Engineer: The target is Receptor-transporting protein 4-like, from Actinopteri.
Target sequence: MLNQEWISIFQSKICDLNKGHRWWIEFDNSIEVDQQAAGWQQYIRKAFAWFSCTMCRNTWASAQVPVVFHMQLNQAQGQGTVKVRWYKQKCRKCQNANFEEPQIKRDNVEVLLDKLMEKILSKCYNENTGEKNRSFYVEGEREGPHEKAHCEACFKGICQRTT
Starting binder, 88 residues: VSDDEFLAVIAGERGADEFSERVLRLLERAVREVPVPDPEERAFLRRLLARRGEPQARRALQTFFEAYGIETAEDMARDLLAIRRSMQ

Here is the predicted structure of the unmutated complex.
Amino acid sequence: MLNQEWISIFQSKICDLNKGHRWWIEFDNSIEVDQQAAGWQQYIRKAFAWFSCTMCRNTWASAQVPVVFHMQLNQAQGQGTVKVRWYKQKCRKCQNANFEEPQIKRDNVEVLLDKLMEKILSKCYNENTGEKNRSFYVEGEREGPHEKAHCEACFKGICQRTT
Amino acid sequence: VSDDEFLAVIAGERGADEFSERVLRLLERAVREVPVPDPEERAFLRRLLARRGEPQARRALQTFFEAYGIETAEDMARDLLAIRRSMQ
Repeated sequence: MLNQEWISIFQSKICDLNKGHRWWIEFDNSIEVDQQAAGWQQYIRKAFAWFSCTMCRNTWASAQVPVVFHMQLNQAQGQGTVKVRWYKQKCRKCQNANFEEPQIKRDNVEVLLDKLMEKILSKCYNENTGEKNRSFYVEGEREGPHEKAHCEACFKGICQRTT
Repeated sequence: VSDDEFLAVIAGERGADEFSERVLRLLERAVREVPVPDPEERAFLRRLLARRGEPQARRALQTFFEAYGIETAEDMARDLLAIRRSMQ
């Protein structure tokens, strides 16, 4: 279930786009990176998040938490849908730790959803509002991936996807 | 949090990587060109820029850039500041 903070921020930002279409955002644990249904668009971002182990009192932070968005604008019905999921991590101190949910704080949710608005405009409305150039760097080889046993994204083979 | 703690938390697992000059240029532009109204936040970005030659700072900045898909100096400033605030 997607919490009210995400829904409230999303609704505020999508309303500001002033497109006149009704949009929803929902958590959907069944979506996967690069597995969007026909007619759906994808946006992937690594997020900064905190984790707390439910087995011990360990906490940790990670900048490597994939968040995947699948978006569709149904023009005939005038309705848009966003499906979002994030990937979990395990405590490194416990032998039988659970995969824990990331805790993404409001300031970072704001940043994620601001960028989502740009992607909705470009991918669903074909409006490239950014005079922003693509200015990302393509890394050569990445060595030593995360331990797969502690990273859901690595366990599923998607740790390296950032777009 | 201290700048060292910030950088340590941002730094991920990495093998030896070539540090990207584009990441450095984006940070330099963020410090010089992006209006950051809060003087303490602007000073924070300047302190990060001043540490760009340090291996830990370079690793953290590279990890940040790759994780966040940074495209502009404005995005870099906004994202770094949001992370800093979330650590308080």

Analyst: Every structure and every effect on binding discussed here is a reasonable guess from a structure prediction model, not a measured result.

Engineer: The first candidate is R14A/D17E/F65Y/Y68R. In the binder, loop residue R14 sits near the target's R142, a like charge, and D17 has no steady contact. On helix 4, F65 packs against target F136 and Y137, while Y68 lies over R45, A47 and A63 and hydrogen-bonds to the backbone of F48. Is this set predicted to compromise binding relative to the starting design?

Analyst: Yes, it compromises it severely in the predictions, so the starting design stays the reference. The model finds no pose it trusts, so there are no new contacts to read. A likely contributor is Y68R, which puts a positive charge beside the target's R45 and K46, but the four mutations are not separated.

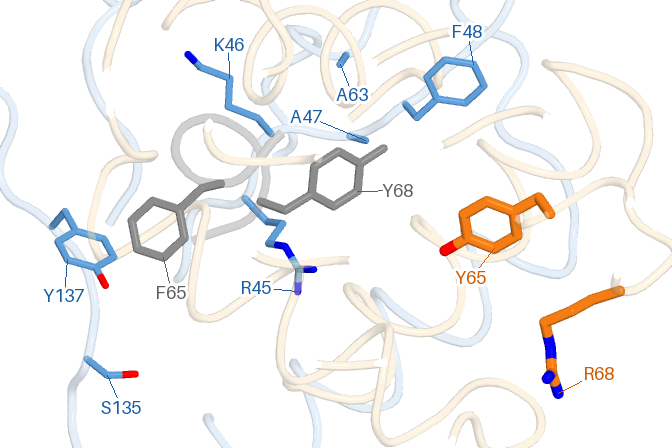
Close-up of Y68R and F65Y, with the old side chains in gray, the new ones in orange and target residues including R45, K46, F48 and Y137 in blue. The close-ups each come from a single predicted structure, whose polar contacts are dashed; some don't hold up in repeat predictions, and the text doesn't count them.

Engineer: Next, D75S/R78E/A82Y/R85K, all on the binder's helix 5. D75 forms a salt bridge with target K115, though E118 is also close. R78 packs on V111, and both A82 and R85 rest on D107. Does this candidate reduce the binder's predicted affinity for the target?

Analyst: Yes, it is predicted to reduce it, and the reference is unchanged. Y82 does gain contact with target N108, including a hydrogen bond to its backbone, but S75, E78 and K85 hold nothing steadily. The pose shifts, and binder D79 loses its salt bridge with target R45. The likely reason is charge: the new tyrosine contacts don't make up for the lost ionic pairs.

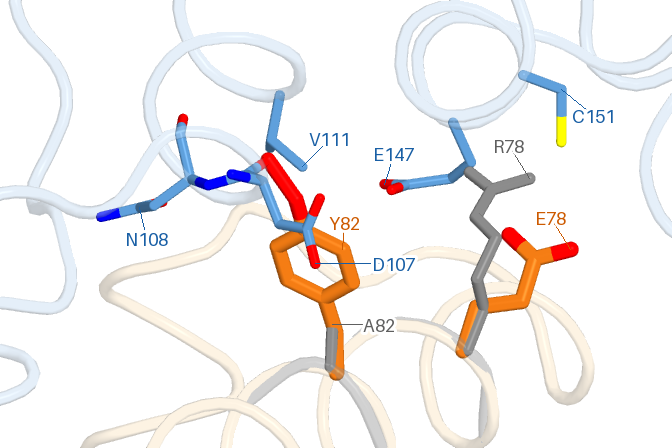
Close-up of A82Y and R78E beside target residues D107, N108 and V111.

Engineer: Now R14E/R85H. R14 is the loop arginine near target R142, and R85 is the helix 5 arginine packed on D107. If these mutations were made, would you expect a stronger or weaker binder?

Analyst: Weaker, by a large predicted margin, so the reference stays. No dependable pose comes out. On charge alone, E14 facing R142 looks favorable, so the contacts don't explain this result. R85H may cost something by weakening a positive partner for D107, but that is only an inference.

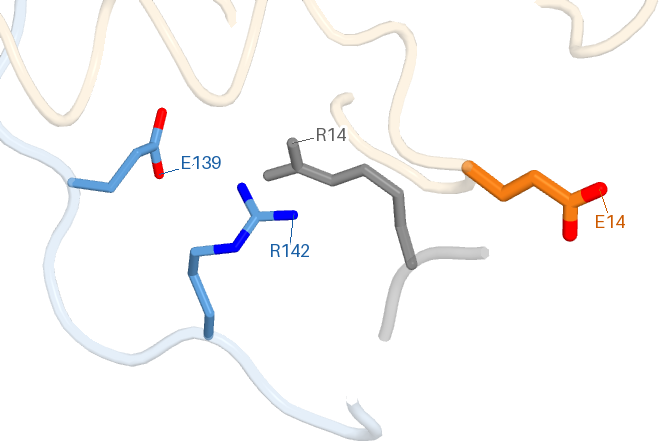
Close-up of R14E, with target residues E139 and R142.

Engineer: The next candidate is E13D/E18V/R22F/F65Y. Loop residue E13 forms a salt bridge with target R92 and packs on H146, and E18 touches nothing steadily. R22, on helix 2, packs on Y137, and F65 packs on F136 and Y137. Is binding predicted to be compromised?

Analyst: No, it's a large predicted improvement, and this candidate becomes the reference. D13 keeps the salt bridge with R92. F22 and V18 have no steady target contact, and Y65 only grazes K148. The pose shifts, and binder A82 now packs on target N108 and bonds to it through its own backbone. That may help, but the contacts don't account for so large a gain, and no single mutation can claim it.

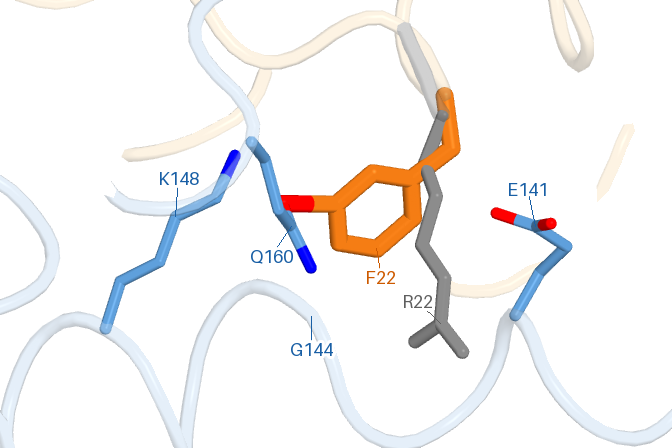
Close-up of R22F, with target residues E141, G144, K148 and Q160.

Engineer: On that new reference, take R14G/E66D. In the shifted pose, neither loop residue R14 nor helix 4 residue E66 has a steady target contact. Do these mutations reduce the predicted affinity?

Analyst: No, they raise it in the predictions, and the candidate becomes the new reference. D66 now packs on target Y137, while G14 still touches nothing. The shorter acid may fit better beside that tyrosine, but the two mutations come together and the pose moves again, so the credit stays shared.

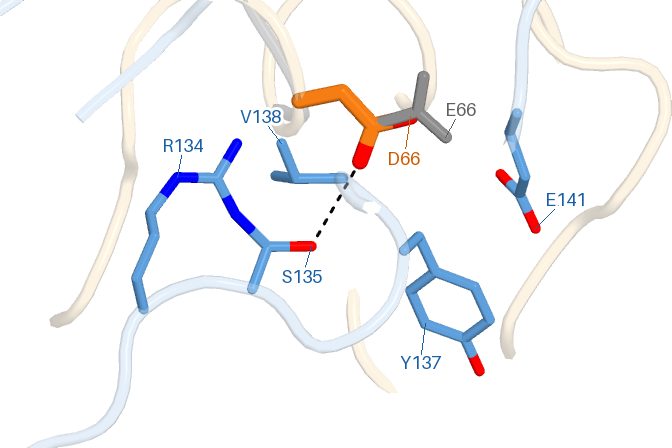
Close-up of E66D, with target residues R134, S135, Y137, V138 and E141.

Engineer: Next is V9A/Y68L/R85L/M87P. V9 on helix 1 and M87 near the end of helix 5 both pack on target F48. Y68 covers R45, K46, A47 and A63 and hydrogen-bonds to the backbone of F48 and A63. R85 packs on D107. Would the result be a stronger or weaker predicted binder?

Analyst: Weaker, and by a lot in the predictions, so the reference holds. The model can't place this binder with confidence. Leucine at 68 is greasy but has no hydroxyl, so it can't replace the tyrosine's hydrogen bonds. That is a plausible part of the loss, alongside three other changes.

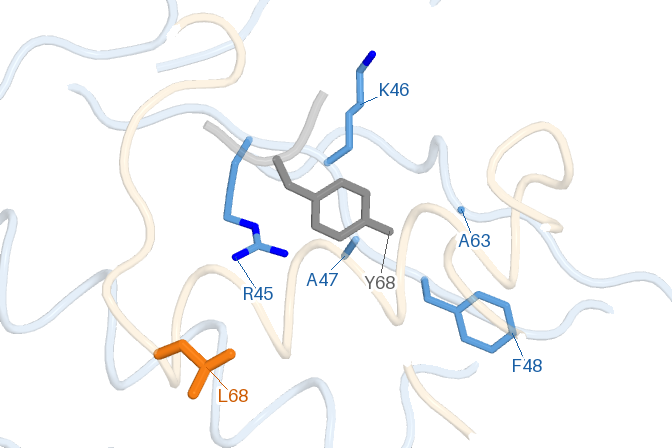
Close-up of Y68L, with target residues R45, K46, A47, F48 and A63.

Engineer: Consider S20N/A82R. Loop residue S20 only brushes target Y137. A82, on helix 5, packs on D107 and N108 and bonds to N108 through its backbone. Is this pair predicted to compromise binding?

Analyst: Yes, it is predicted to compromise it, and the reference remains. R82 hydrogen-bonds to N108 and packs on V111, and N20 just grazes R142. The pose shifts. V9 gains contacts around A61 to A63, but binder A67 loses its backbone pairing with target K46, and E71 loses its salt bridge with K115. Arginine is probably too bulky for the spot alanine fills.

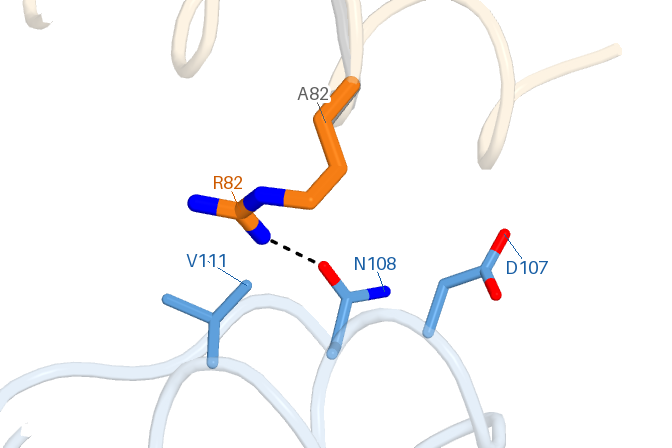
Close-up of A82R, with target residues D107, N108 and V111.

Engineer: Then D13S/G15K/I70D/I83L. D13 holds the salt bridge with target R92, G15 has no steady contact, I70 lightly touches R134, and I83 on helix 5 packs on F48. Does this set reduce predicted affinity?

Analyst: Yes, it reduces it sharply in the predictions, and the reference stays put. There is no reliable pose to inspect. D13S removes the negative charge that faces R92, which likely hurts, though its share can't be split from the others.

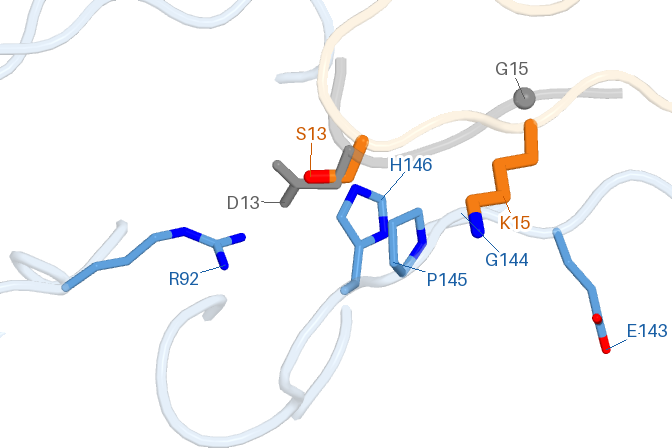
Close-up of D13S and G15K, with target residues R92, E143, G144, P145 and H146.

Engineer: What about Y65F/A82S? Y65 on helix 4 bonds to target R134 through its backbone, and A82 makes the D107 and N108 contacts already described. Would you predict a stronger or weaker binder?

Analyst: Weaker, so the reference is kept. F65 now packs on target R134 and Y137. S82 still packs on D107 and hydrogen-bonds to N108, but loses its packing on N108. The differences are small, so the contacts only partly explain the predicted loss. Serine's added polarity may suit this spot less well than plain alanine.

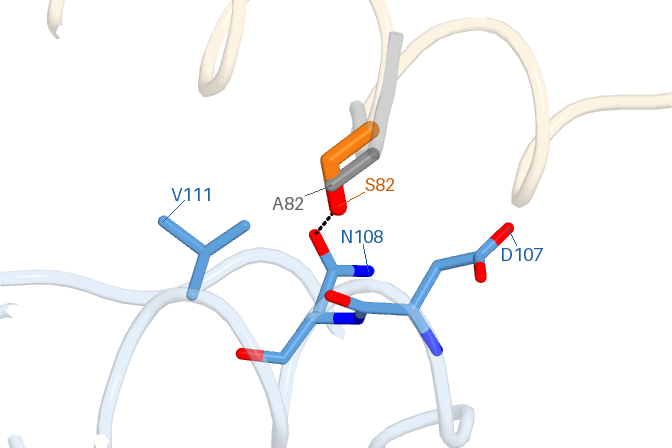
Close-up of A82S, with target residues D107, N108 and V111.

Engineer: Now Y68I/G69D/E71D/T72A, where helix 4 runs into the next loop. Y68 has its wide set of contacts, G69 lightly touches target K115 and R134, E71 forms salt bridges with K115 and K119, and T72 touches nothing steadily. Is binding predicted to be compromised?

Analyst: Yes, heavily, according to the predictions, and the reference is unchanged. D69 does find a salt bridge with target K119, and D71 keeps the one with K115. I68, however, packs only on R45. Isoleucine lacks both the aromatic ring and the hydroxyl, so the new acid probably can't repay what Y68 gave.

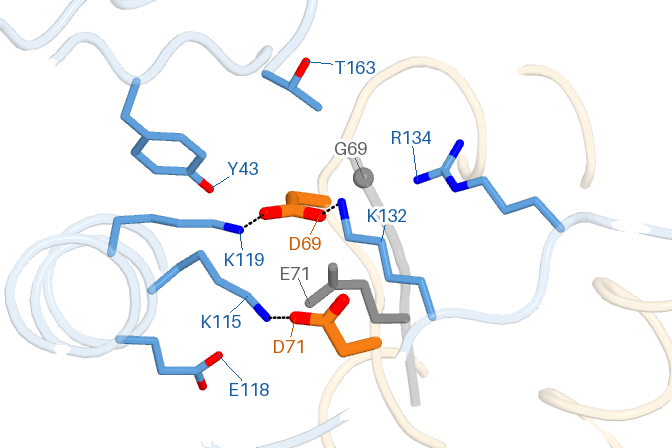
Close-up of E71D and G69D, with target residues including K115, E118, K119 and R134.

Engineer: Next, V9L/I10M/Y68S/D75P. V9 packs on target F48, I10 grazes A63 and Q64, Y68 is as before, and D75 pairs with K115. Does this candidate reduce the predicted affinity?

Analyst: Yes, it is predicted to reduce it greatly, so the reference stands. The modelled complex is too uncertain to read. Serine at 68 keeps a hydroxyl but loses the large ring that covers the target's R45 to A47 stretch, which is one likely cause among several.

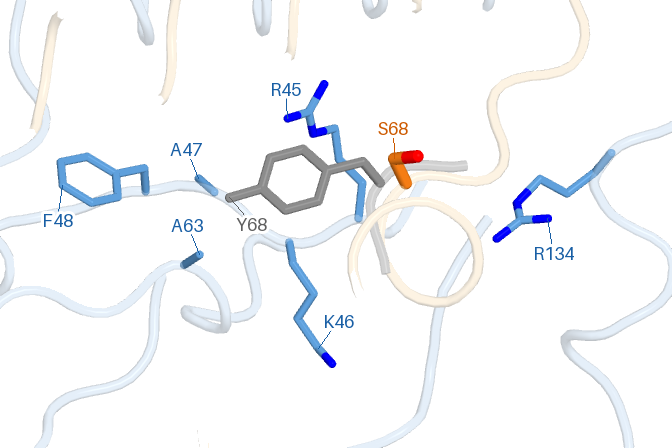
Close-up of Y68S, with target residues R45, K46, A47, F48, A63 and R134.

Engineer: Then D13L/G14H/Y68W/E71Q. D13 pairs with target R92, E71 pairs with K115 and K119, G14 touches nothing steadily, and Y68 would stay aromatic. Stronger or weaker, by prediction?

Analyst: Weaker, again by a large predicted margin, and the reference carries on. No credible pose emerges. D13L and E71Q together remove two negative charges that face basic target residues, which is the plainest likely reason. Tryptophan keeps a ring but not the tyrosine's hydroxyl, and its own effect is not isolated.

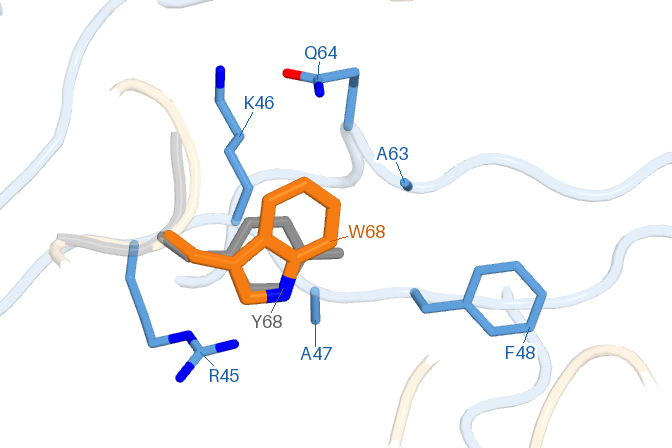
Close-up of Y68W, with target residues R45, K46, A47, F48, A63 and Q64.

Engineer: Consider P37E/G69E/D79E/S86A. P37 is a loop residue with no steady contact, and G69 is the lightly touching glycine. D79 forms a salt bridge with target R45. S86 packs on F48 and K105, hydrogen-bonds to N108, and bonds to W50 through its backbone. Does this set compromise predicted binding?

Analyst: No, it's predicted to match the reference, which is retained. E79 keeps the salt bridge with R45 and also packs on V111. A86 gives up the bond to N108 but keeps its packing and its backbone bond to W50. Binder R78 loses its salt bridge with target E118, while Y68 gains a hydrogen bond to the backbone of A47. Gains and losses seem to balance.

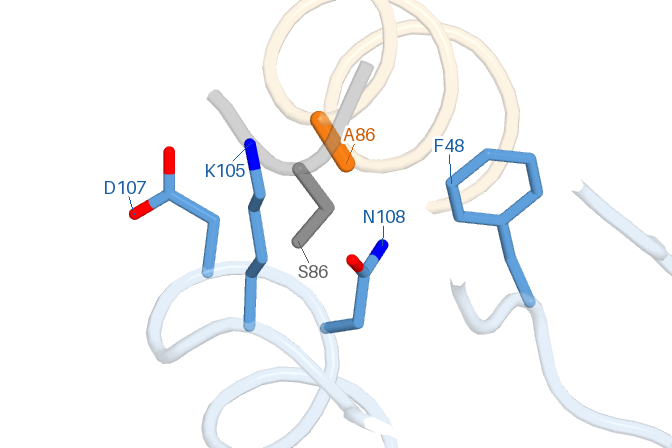
Close-up of S86A, with target residues F48, K105, D107 and N108.

Engineer: Next is Y68I/G69K/E71Y/S86I. The old residues are the broad-contact tyrosine, the glycine near target K115 and R134, the acid paired with K115 and K119, and the serine beside F48 and K105. Is the affinity predicted to fall?

Analyst: Yes, it falls steeply in the predictions, and the reference stays. The model offers no confident arrangement. G69K and E71Y swap negative character for positive beside a basic part of the target, so repulsion is a fair inference, with Y68I probably adding to the loss.

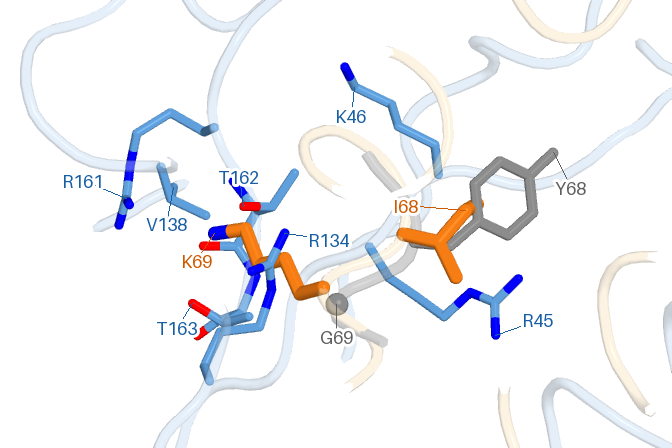
Close-up of Y68I and G69K, with target residues including R45, K46, R134 and V138.

Engineer: And F22Y/T63V? F22 on helix 2 now packs on target F136, and T63 on helix 4 lightly touches Q64. Would you predict a stronger or weaker binder?

Analyst: Neither; it is predicted to be comparable, so the reference is not replaced. Y22 packs on target Y137 instead of F136, and V63 still only grazes Q64. The salt bridge between binder R78 and target E118 is lost in the shifted pose. One aromatic seems able to stand in for another at 22.

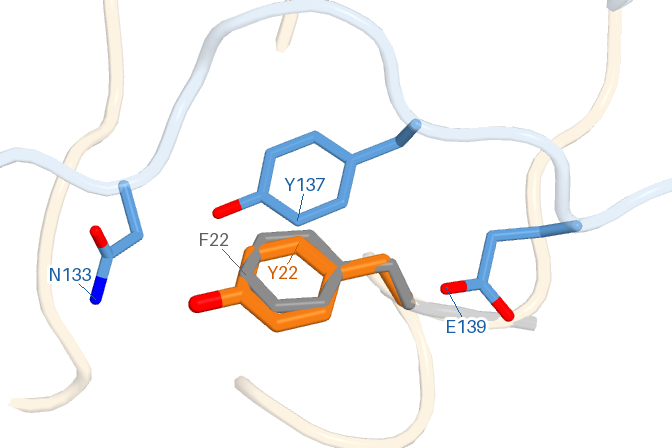
Close-up of F22Y, with target residues N133, Y137 and E139.

Engineer: That was the last candidate. Which design finishes as the best?

Analyst: The one carrying E13D/R14G/E18V/R22F/F65Y/E66D, predicted to be far better than the starting design.
Final binder: VSDDEFLAVIAGDGGADVFSEFVLRLLERAVREVPVPDPEERAFLRRLLARRGEPQARRALQTFYDAYGIETAEDMARDLLAIRRSMQ

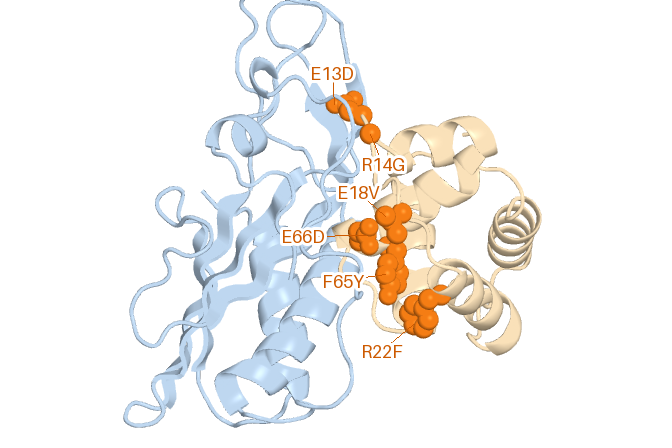
The whole final complex, with the target in pale blue, the binder in pale orange and the side chains that differ from the start as orange spheres.

Engineer: So what does this target want from a binder?

Analyst: The predictions favor a tyrosine at binder position 68, where ring and hydroxyl both meet the target strand around R45 to F48. Arginine, leucine, isoleucine, serine and tryptophan all appear there only in heavily losing candidates, though always with other mutations.

They also favor acids facing the target's basic residues: D13 toward R92, E71 and D75 toward K115, and D or E at 79 toward R45. Candidates that neutralize 13, 71 or 75 all lose. An acid alone is not enough, since E71D also sits in a losing set.

On helix 5, position 82 seems to want a small, nonpolar alanine beside D107 and N108; tyrosine, arginine and serine all come with predicted losses. R78 and R85 suit the acidic side of the target, near D114, E118 and D107, and every candidate that changes either one loses. Position 86 tolerates serine or alanine, while isoleucine appears only in a failing set.

V9, I83 and M87 give the target's F48 a greasy surface, and changes there appear only in losing groups. Near F136 and Y137, an aromatic at 22 and D66 belong to the best design, but their separate contributions remain unknown.

What to avoid, then, is positive charge near R45, K46 or K115, bulk at 82, and giving up the tyrosine at 68 for a contact elsewhere.